Mutating a nanobody against a bacterial GTP-binding protein

The binder covers a mostly helical surface on a GTP-binding protein from Gammaproteobacteria, where aromatic and aliphatic side chains lie beside acidic and basic ones. All structures and binding changes here are computed, with nothing measured in the lab.

The target sequence is MPLTHHPLVQEFPEHKDKVHALKTSNNFFHHLMERYESIDKQIYRIESGEEPTSDDYVNRLGKERLQLKDELYQIILTAK

The starting nanobody is QVQLQESGGGLEQPGGSLRLSCATSGVISGIRAKGWYRQAPGKQRELVATFLTDDLTYYADFVEGRFTISRDNAKNTVYLQMNGLRPEDTAVYYCHAGKYANANAGGNNYWGQGTQVTVSS

Computed backbone of the complex, before any changes:
Amino acid sequence: MPLTHHPLVQEFPEHKDKVHALKTSNNFFHHLMERYESIDKQIYRIESGEEPTSDDYVNRLGKERLQLKDELYQIILTAK
Amino acid sequence: QVQLQESGGGLEQPGGSLRLSCATSGVISGIRAKGWYRQAPGKQRELVATFLTDDLTYYADFVEGRFTISRDNAKNTVYLQMNGLRPEDTAVYYCHAGKYANANAGGNNYWGQGTQVTVSS
Repeated sequence: MPLTHHPLVQEFPEHKDKVHALKTSNNFFHHLMERYESIDKQIYRIESGEEPTSDDYVNRLGKERLQLKDELYQIILTAK
Repeated sequence: QVQLQESGGGLEQPGGSLRLSCATSGVISGIRAKGWYRQAPGKQRELVATFLTDDLTYYADFVEGRFTISRDNAKNTVYLQMNGLRPEDTAVYYCHAGKYANANAGGNNYWGQGTQVTVSS
């Protein structure tokens, strides 16, 4: 797999309008989205070699990214 | 199977402090979020502060830096340190545990019985 960022809007392209709306209308969603993006950027730096770290630490970041993505998705599904 | 027991509520003066505790017992499979909601009379229950993951936290805007969430994993206990209390903080405070921090997002949610916090006007 090529090294890539995983921006939230690219992970849920069918929901891009909801993602945009929620970012401005839901402070909880906005906070989670910002934490997701921050972790994603950090994983990218680690995997590109810019930020040396242990395998255990990067694996924990990956799990947190997935957990945040899952919660963000559930908010998207329940929004109206 | 999950049981939550809150303590630490009470009556305080404006500017005062309280520390809420929530002890968790039982099997905690699939629980990722642990935190605090509150419900004032005539209002909907609202998220106050929570752990989103083991290391990440969230605070509602109205907290304005006055509350701090913490935990002791050896005791399976989550705390809410409440400083600078205001009359508008008067509410029943509920401990929450669930798959998601947003209790409306689905999955199983577990609630304590609630502890009353009253801040005199």

Residues are numbered sequentially along each chain, not by an antibody scheme. Each mutant is made from, and compared with, the best design so far, called the parent.

If the Y58L mutant were made, would it lose grip on the target? Yes, its predicted grip loosens. In the binder's CDR2, Y58 rests against the target's F28 and H31, and leucine probably cannot replace that flat ring. The mutant has no reliable modelled placement, so its contacts are unknown.

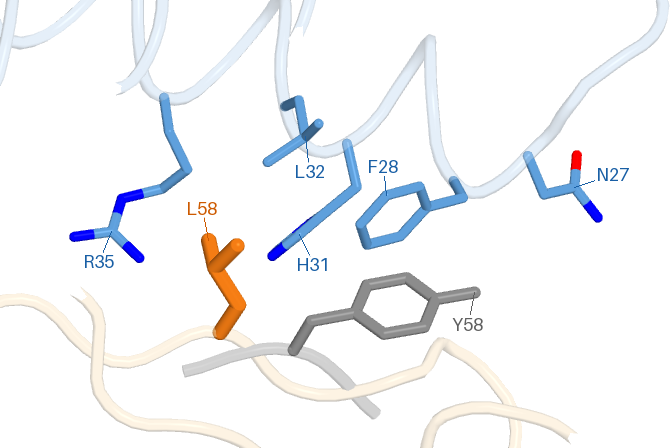
Y58L near target N27, F28 and H31, with the old side chain gray, the new one orange and target residues blue. In every panel, a dashed line is a polar contact in that particular model; the text counts only contacts that most of the models share.

Does the L56W mutant lose or gain affinity relative to the parent? It gains predicted affinity. Leucine at this CDR2 position reaches the target's R35 and L68, while tryptophan adds H31 and L32. The broad indole likely covers this partly hydrophobic patch more fully. Binder D61 also gains a hydrogen bond to target H31, though some contacts with F28 lapse. L56W is carried forward.

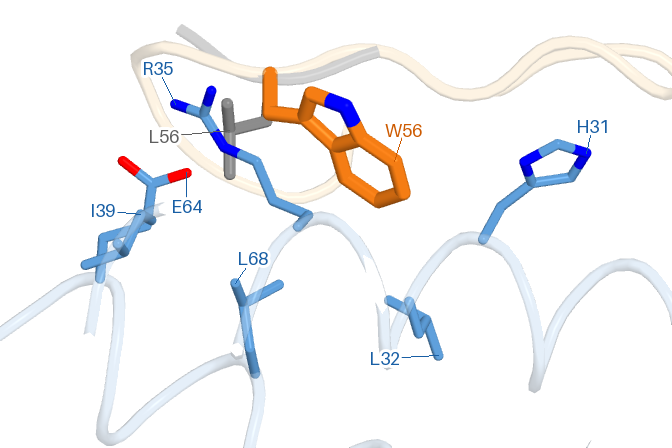
L56W among target H31, L32, R35 and L68.

Does D55E/K99L/Y100R hurt or help binding? It hurts the prediction badly, leaving no dependable bound structure. In the parent, D55 forms a salt bridge with target R60, K99 only grazes D70, and Y100 in CDR3 hydrogen-bonds to D70 while lying against E71 and Q74. Arginine might seem suited to those acids, but it gives up the ring. Any of the three mutations could be responsible.

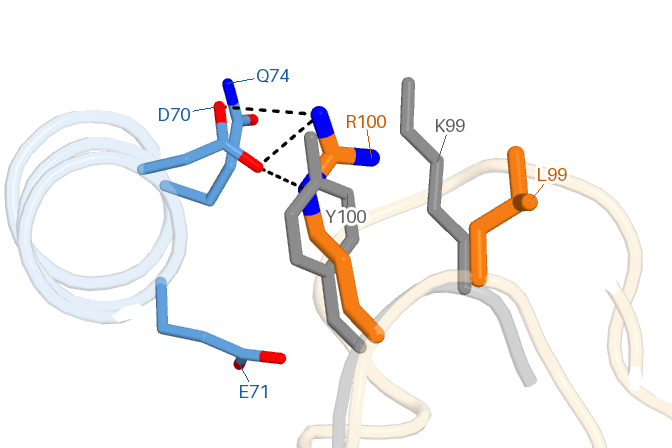
Y100R and K99L near target D70, E71 and Q74.

Will Y58A let the binder engage the target more strongly? No, far less strongly in the prediction, with no trustworthy placement. In this parent, Y58 hydrogen-bonds to target N27 as well as meeting F28 and H31. A lone methyl group presumably leaves that surface uncovered.

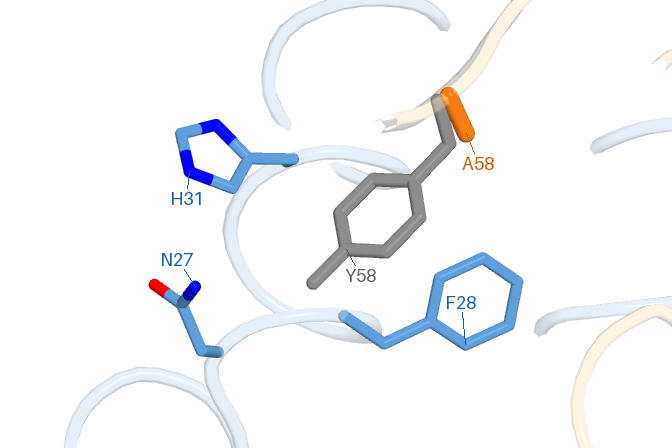
Y58A laid onto the earlier design's pose, beside target N27, F28 and H31.

Would the Y58F mutant lose its grip? No, its predicted grip stays about the same. Phenylalanine gives up the hydrogen bond to target N27 but still contacts N27, F28 and H31. This suggests that the ring matters more than the hydroxyl. The parent keeps tyrosine.

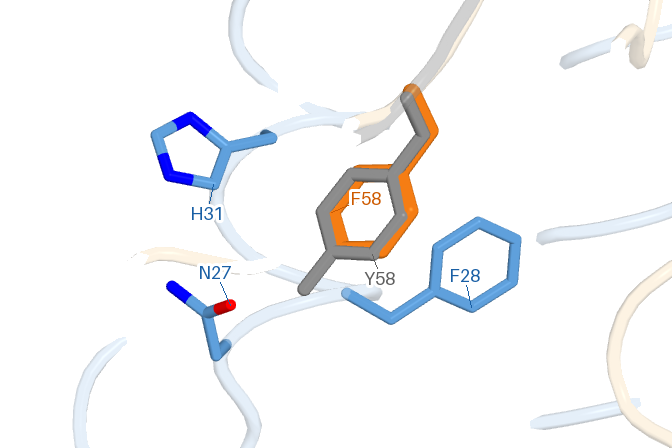
Y58F beside target N27, F28 and H31.

Does Y58W/Y100G/N104H lose or gain affinity? It loses a great deal of predicted affinity and cannot be placed reliably. Position 58 gets a bulkier ring, position 100 loses the side chain that met target D70, E71 and Q74, and N104 had only brushed T78. Removing Y100 is a plausible cause, so this is no clean test of tryptophan at 58.

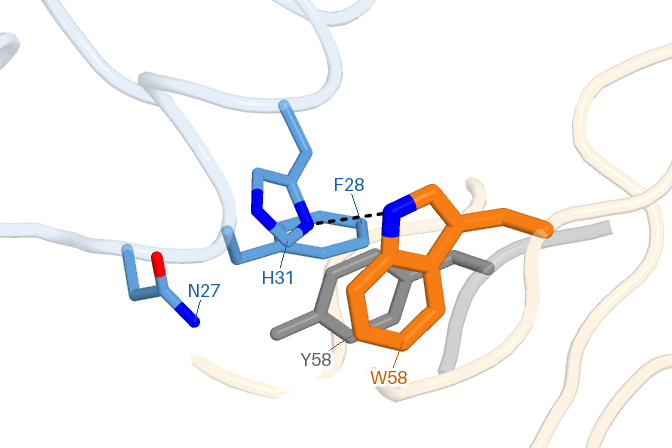
Y58W beside target N27, F28 and H31.

Does N102Y hurt or help? Neither, by the prediction. Tyrosine in CDR3 keeps asparagine's backbone hydrogen bond to target E71 and its contact with I75, then adds F28 and a hydrogen bond to N26. There is evidently room for a ring, but the extra contacts bring no clear benefit, and the mutation is dropped.

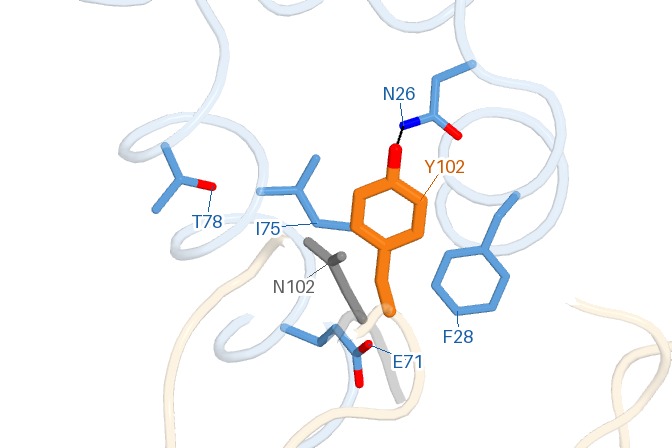
N102Y among target N26, F28, E71 and I75.

Will Y58L strengthen engagement now that the parent carries W56? No, predicted binding is far weaker, again without a credible bound structure. The nearby tryptophan apparently cannot make up for losing the ring against target F28 and H31.

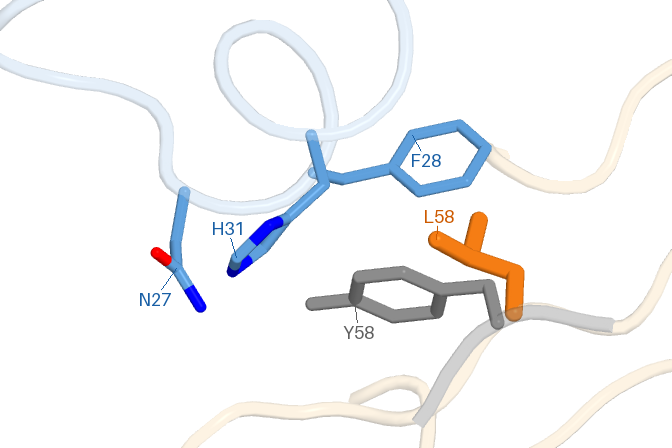
Y58L laid onto the earlier design's pose, beside target N27, F28 and H31.

If L52K/T53S/Y100F were made, would the grip loosen? Yes, it is predicted to loosen. In CDR2, K52 turns leucine's contact with target E71 into a salt bridge, and S53 keeps the hydrogen bond to E64 but loses threonine's snug contact with E64 and L68. F100 retains tyrosine's neighbours without its hydrogen bond to D70. Binder R32 and D55 lose their salt bridges to D70 and R60, while K99 gains one to D70. The new charge pairs seem not to repay the losses.

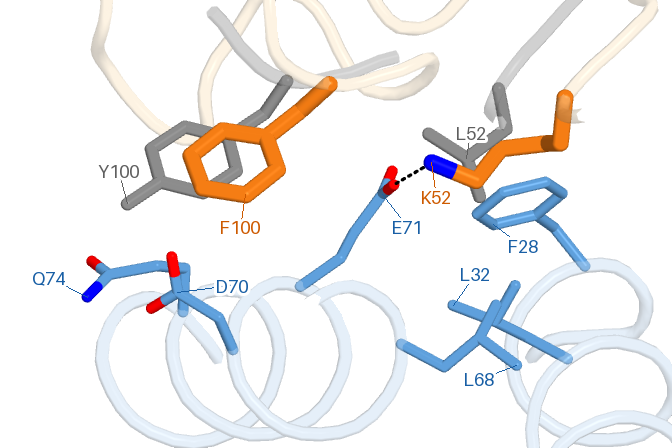
Y100F and L52K near target L32, D70, E71 and Q74.

Does D55Y/Y100H/N104T lose or gain affinity? The prediction shows neither gain nor loss. Y55 trades the salt bridge with target R60 for a hydrogen bond and removes a negative charge near E64, changes that may offset each other. H100 preserves tyrosine's contacts, including the hydrogen bond to D70, and T104 makes no lasting contact. The parent stands.

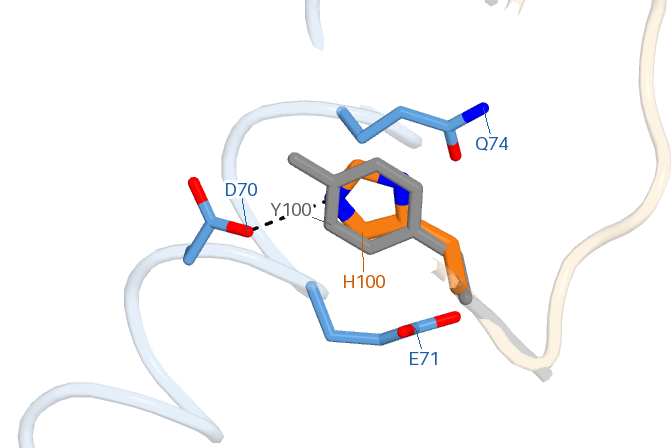
Y100H beside target D70, E71 and Q74.

Does W56L/A101P/N102L hurt or help? It hurts predicted binding severely. Back at leucine, position 56 loses target H31, L32 and L68, touching only R35 and E64. A101 and N102 both had backbone hydrogen bonds to target E71, and both disappear; proline has no amide hydrogen to donate. Undoing L56W probably explains part of the drop, and the lost bonds may add to it.

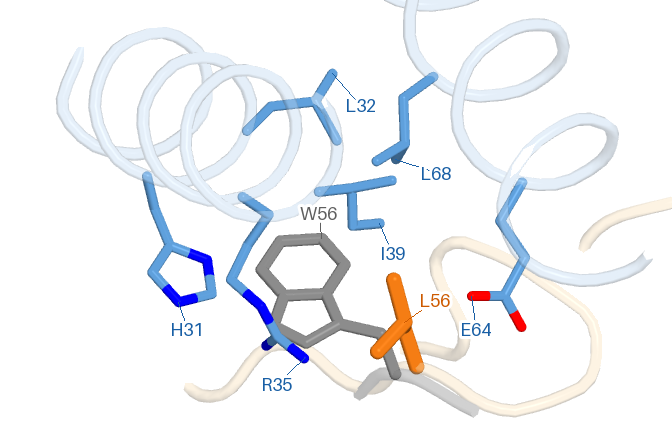
W56L among target H31, L32, R35, E64 and L68.

Will N104F make the binder engage more strongly? No, about as strongly in the prediction. Asparagine at this CDR3 position hardly reaches target T78, and phenylalanine finds no steady partner, so its hydrophobic surface seems to go unused. It is not kept.

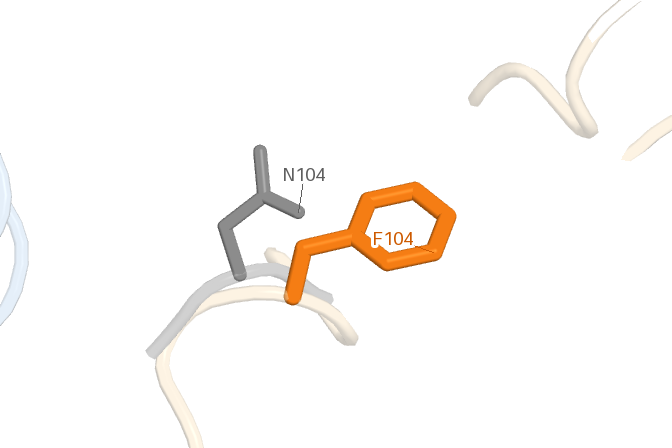
N104F, with no target residue close enough to be drawn.

Would the L52N/T53M/Y100F mutant lose grip? Yes, its predicted hold weakens. N52 leaves target E71 and hydrogen-bonds to E64, while M53 loses threonine's hold on E64 and L68 and merely skims Q67. As in the earlier mutant with F100, both its hydrogen bond and binder R32's salt bridge to D70 are missing. Both mutants also alter 52 and 53, so the blame cannot be assigned.

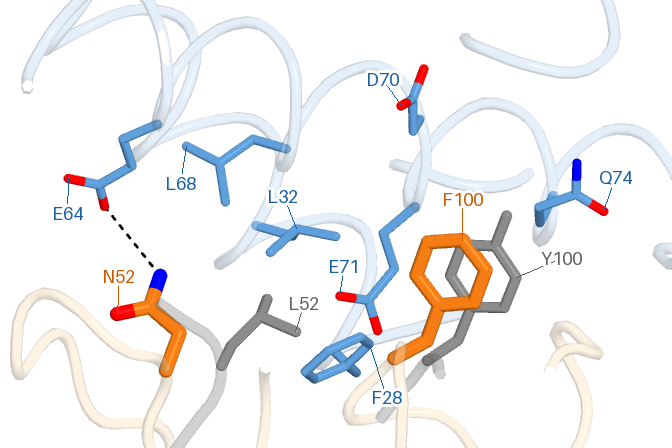
Y100F and L52N near target E64, D70, E71 and Q74.

Does L52V/D54E/G107N lose or gain affinity? It gains predicted affinity. Where leucine met target E71, valine meets F28, arguably a better partner for a nonpolar side chain, and binder R32 regains a contact with Q67. Positions 54 and 107 have no steady target contact before or after, though they could influence loop shape. No mutation is tested alone, and all three enter the parent.

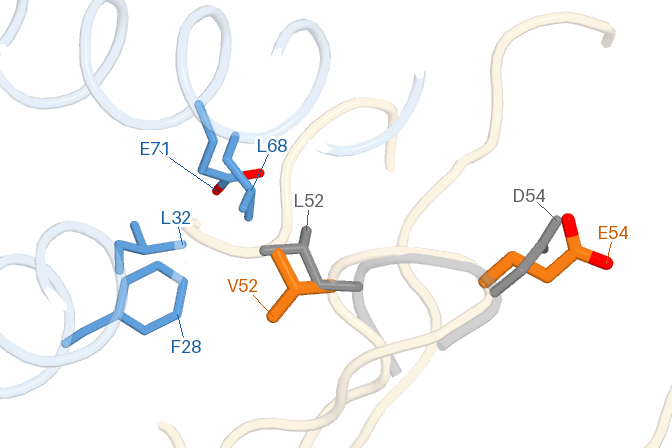
L52V and D54E near target F28, L32, L68 and E71.

Does N102H hurt or help? Neither, as modelled. Much like tyrosine, histidine adds a hydrogen bond to target N26 and contact with F28 while keeping E71 and I75. Again a ring fits without a clear gain, and the parent is unchanged.

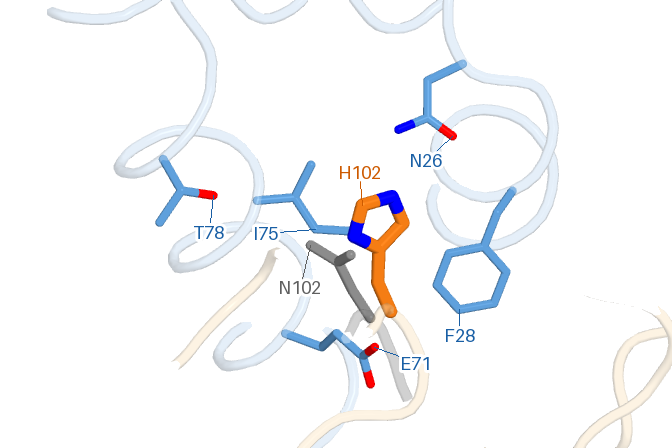
N102H among target N26, F28, E71 and I75.

Will K34R/Y58F/N102H let the binder engage more strongly? Yes, more strongly in the prediction. F58 adds target N27 to tyrosine's F28 and H31, and H102 again reaches N26 and F28. Binder W56 now touches F28 too, and D61 sits closer against N27. Position 34 in CDR1 has no steady target contact as lysine or arginine. Since Y58F and N102H were each neutral alone, the gain may come from their combination or indirectly from K34R; the contacts do not decide it. All three are kept.

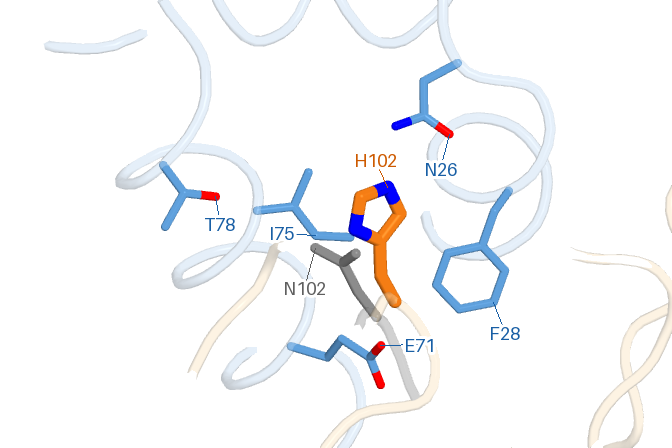
N102H, in the triple mutant, among target N26, F28, E71 and I75.

If W56Q/Y100R/A101D were made, would it lose grip? Yes, its predicted grip loosens drastically, and no reliable placement emerges. The mutations remove the indole spanning target F28, H31, L32, R35 and L68, replace the ring beside D70, and put an acid where A101 met F28 and E71. Each could be costly, but their effects cannot be separated.

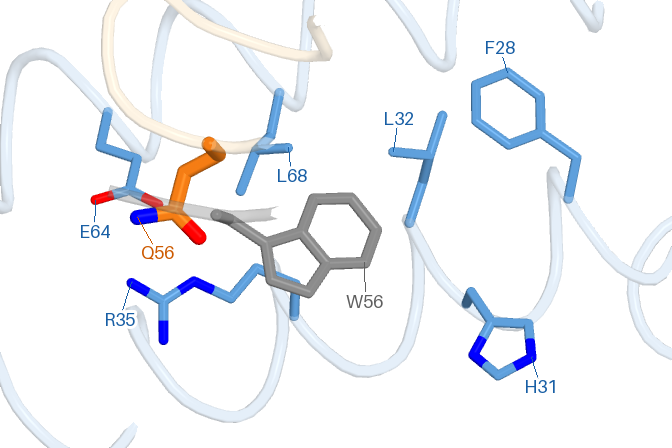
W56Q among target F28, H31, L32, R35 and L68.

The best design overall carries K34R/L52V/D54E/L56W/Y58F/N102H/G107N. It is predicted to bind far better than the start, with a confidently modelled interface.

Its sequence is QVQLQESGGGLEQPGGSLRLSCATSGVISGIRARGWYRQAPGKQRELVATFVTEDWTFYADFVEGRFTISRDNAKNTVYLQMNGLRPEDTAVYYCHAGKYAHANAGNNNYWGQGTQVTVSS

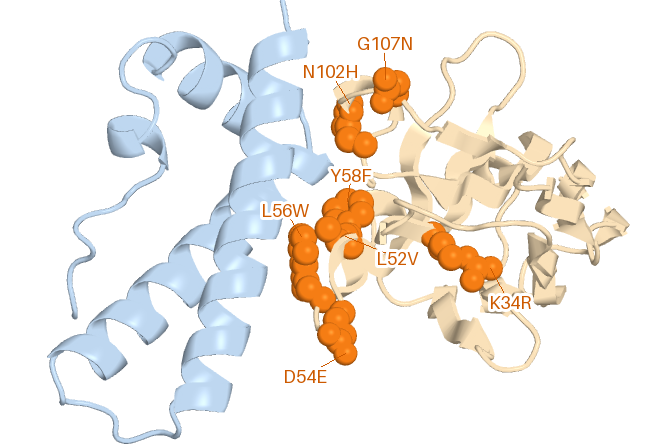
The whole final complex, with the target pale blue, the binder pale orange and side chains that differ from the start as orange spheres.

The predictions favor a binder that covers the target's F28, H31 and L32 with rings and nonpolar groups. The clearest evidence supports tryptophan at binder position 56 and tyrosine or phenylalanine at 58. L47, V52 and A101 complete the cover around F28, and framework D61 hydrogen-bonds to target N27 and H31.

On the acidic side, the favored designs keep binder R32 paired with D70, T53 bonded to E64, and the backbone of 101 and 102 bonded to E71. Position 100 appears to suit a ring that can hydrogen-bond to D70, either tyrosine or histidine, though that evidence comes from combined mutations. Position 102 accepts asparagine, tyrosine or histidine.

The predictions argue against leucine or alanine at 58 and against shrinking W56. Less certainly, they disfavor arginine or glycine at 100, proline or aspartate at 101, and replacing T53. Added bulk at 104 brings no predicted benefit, and an extra salt bridge or hydrogen bond does not by itself promise a better design.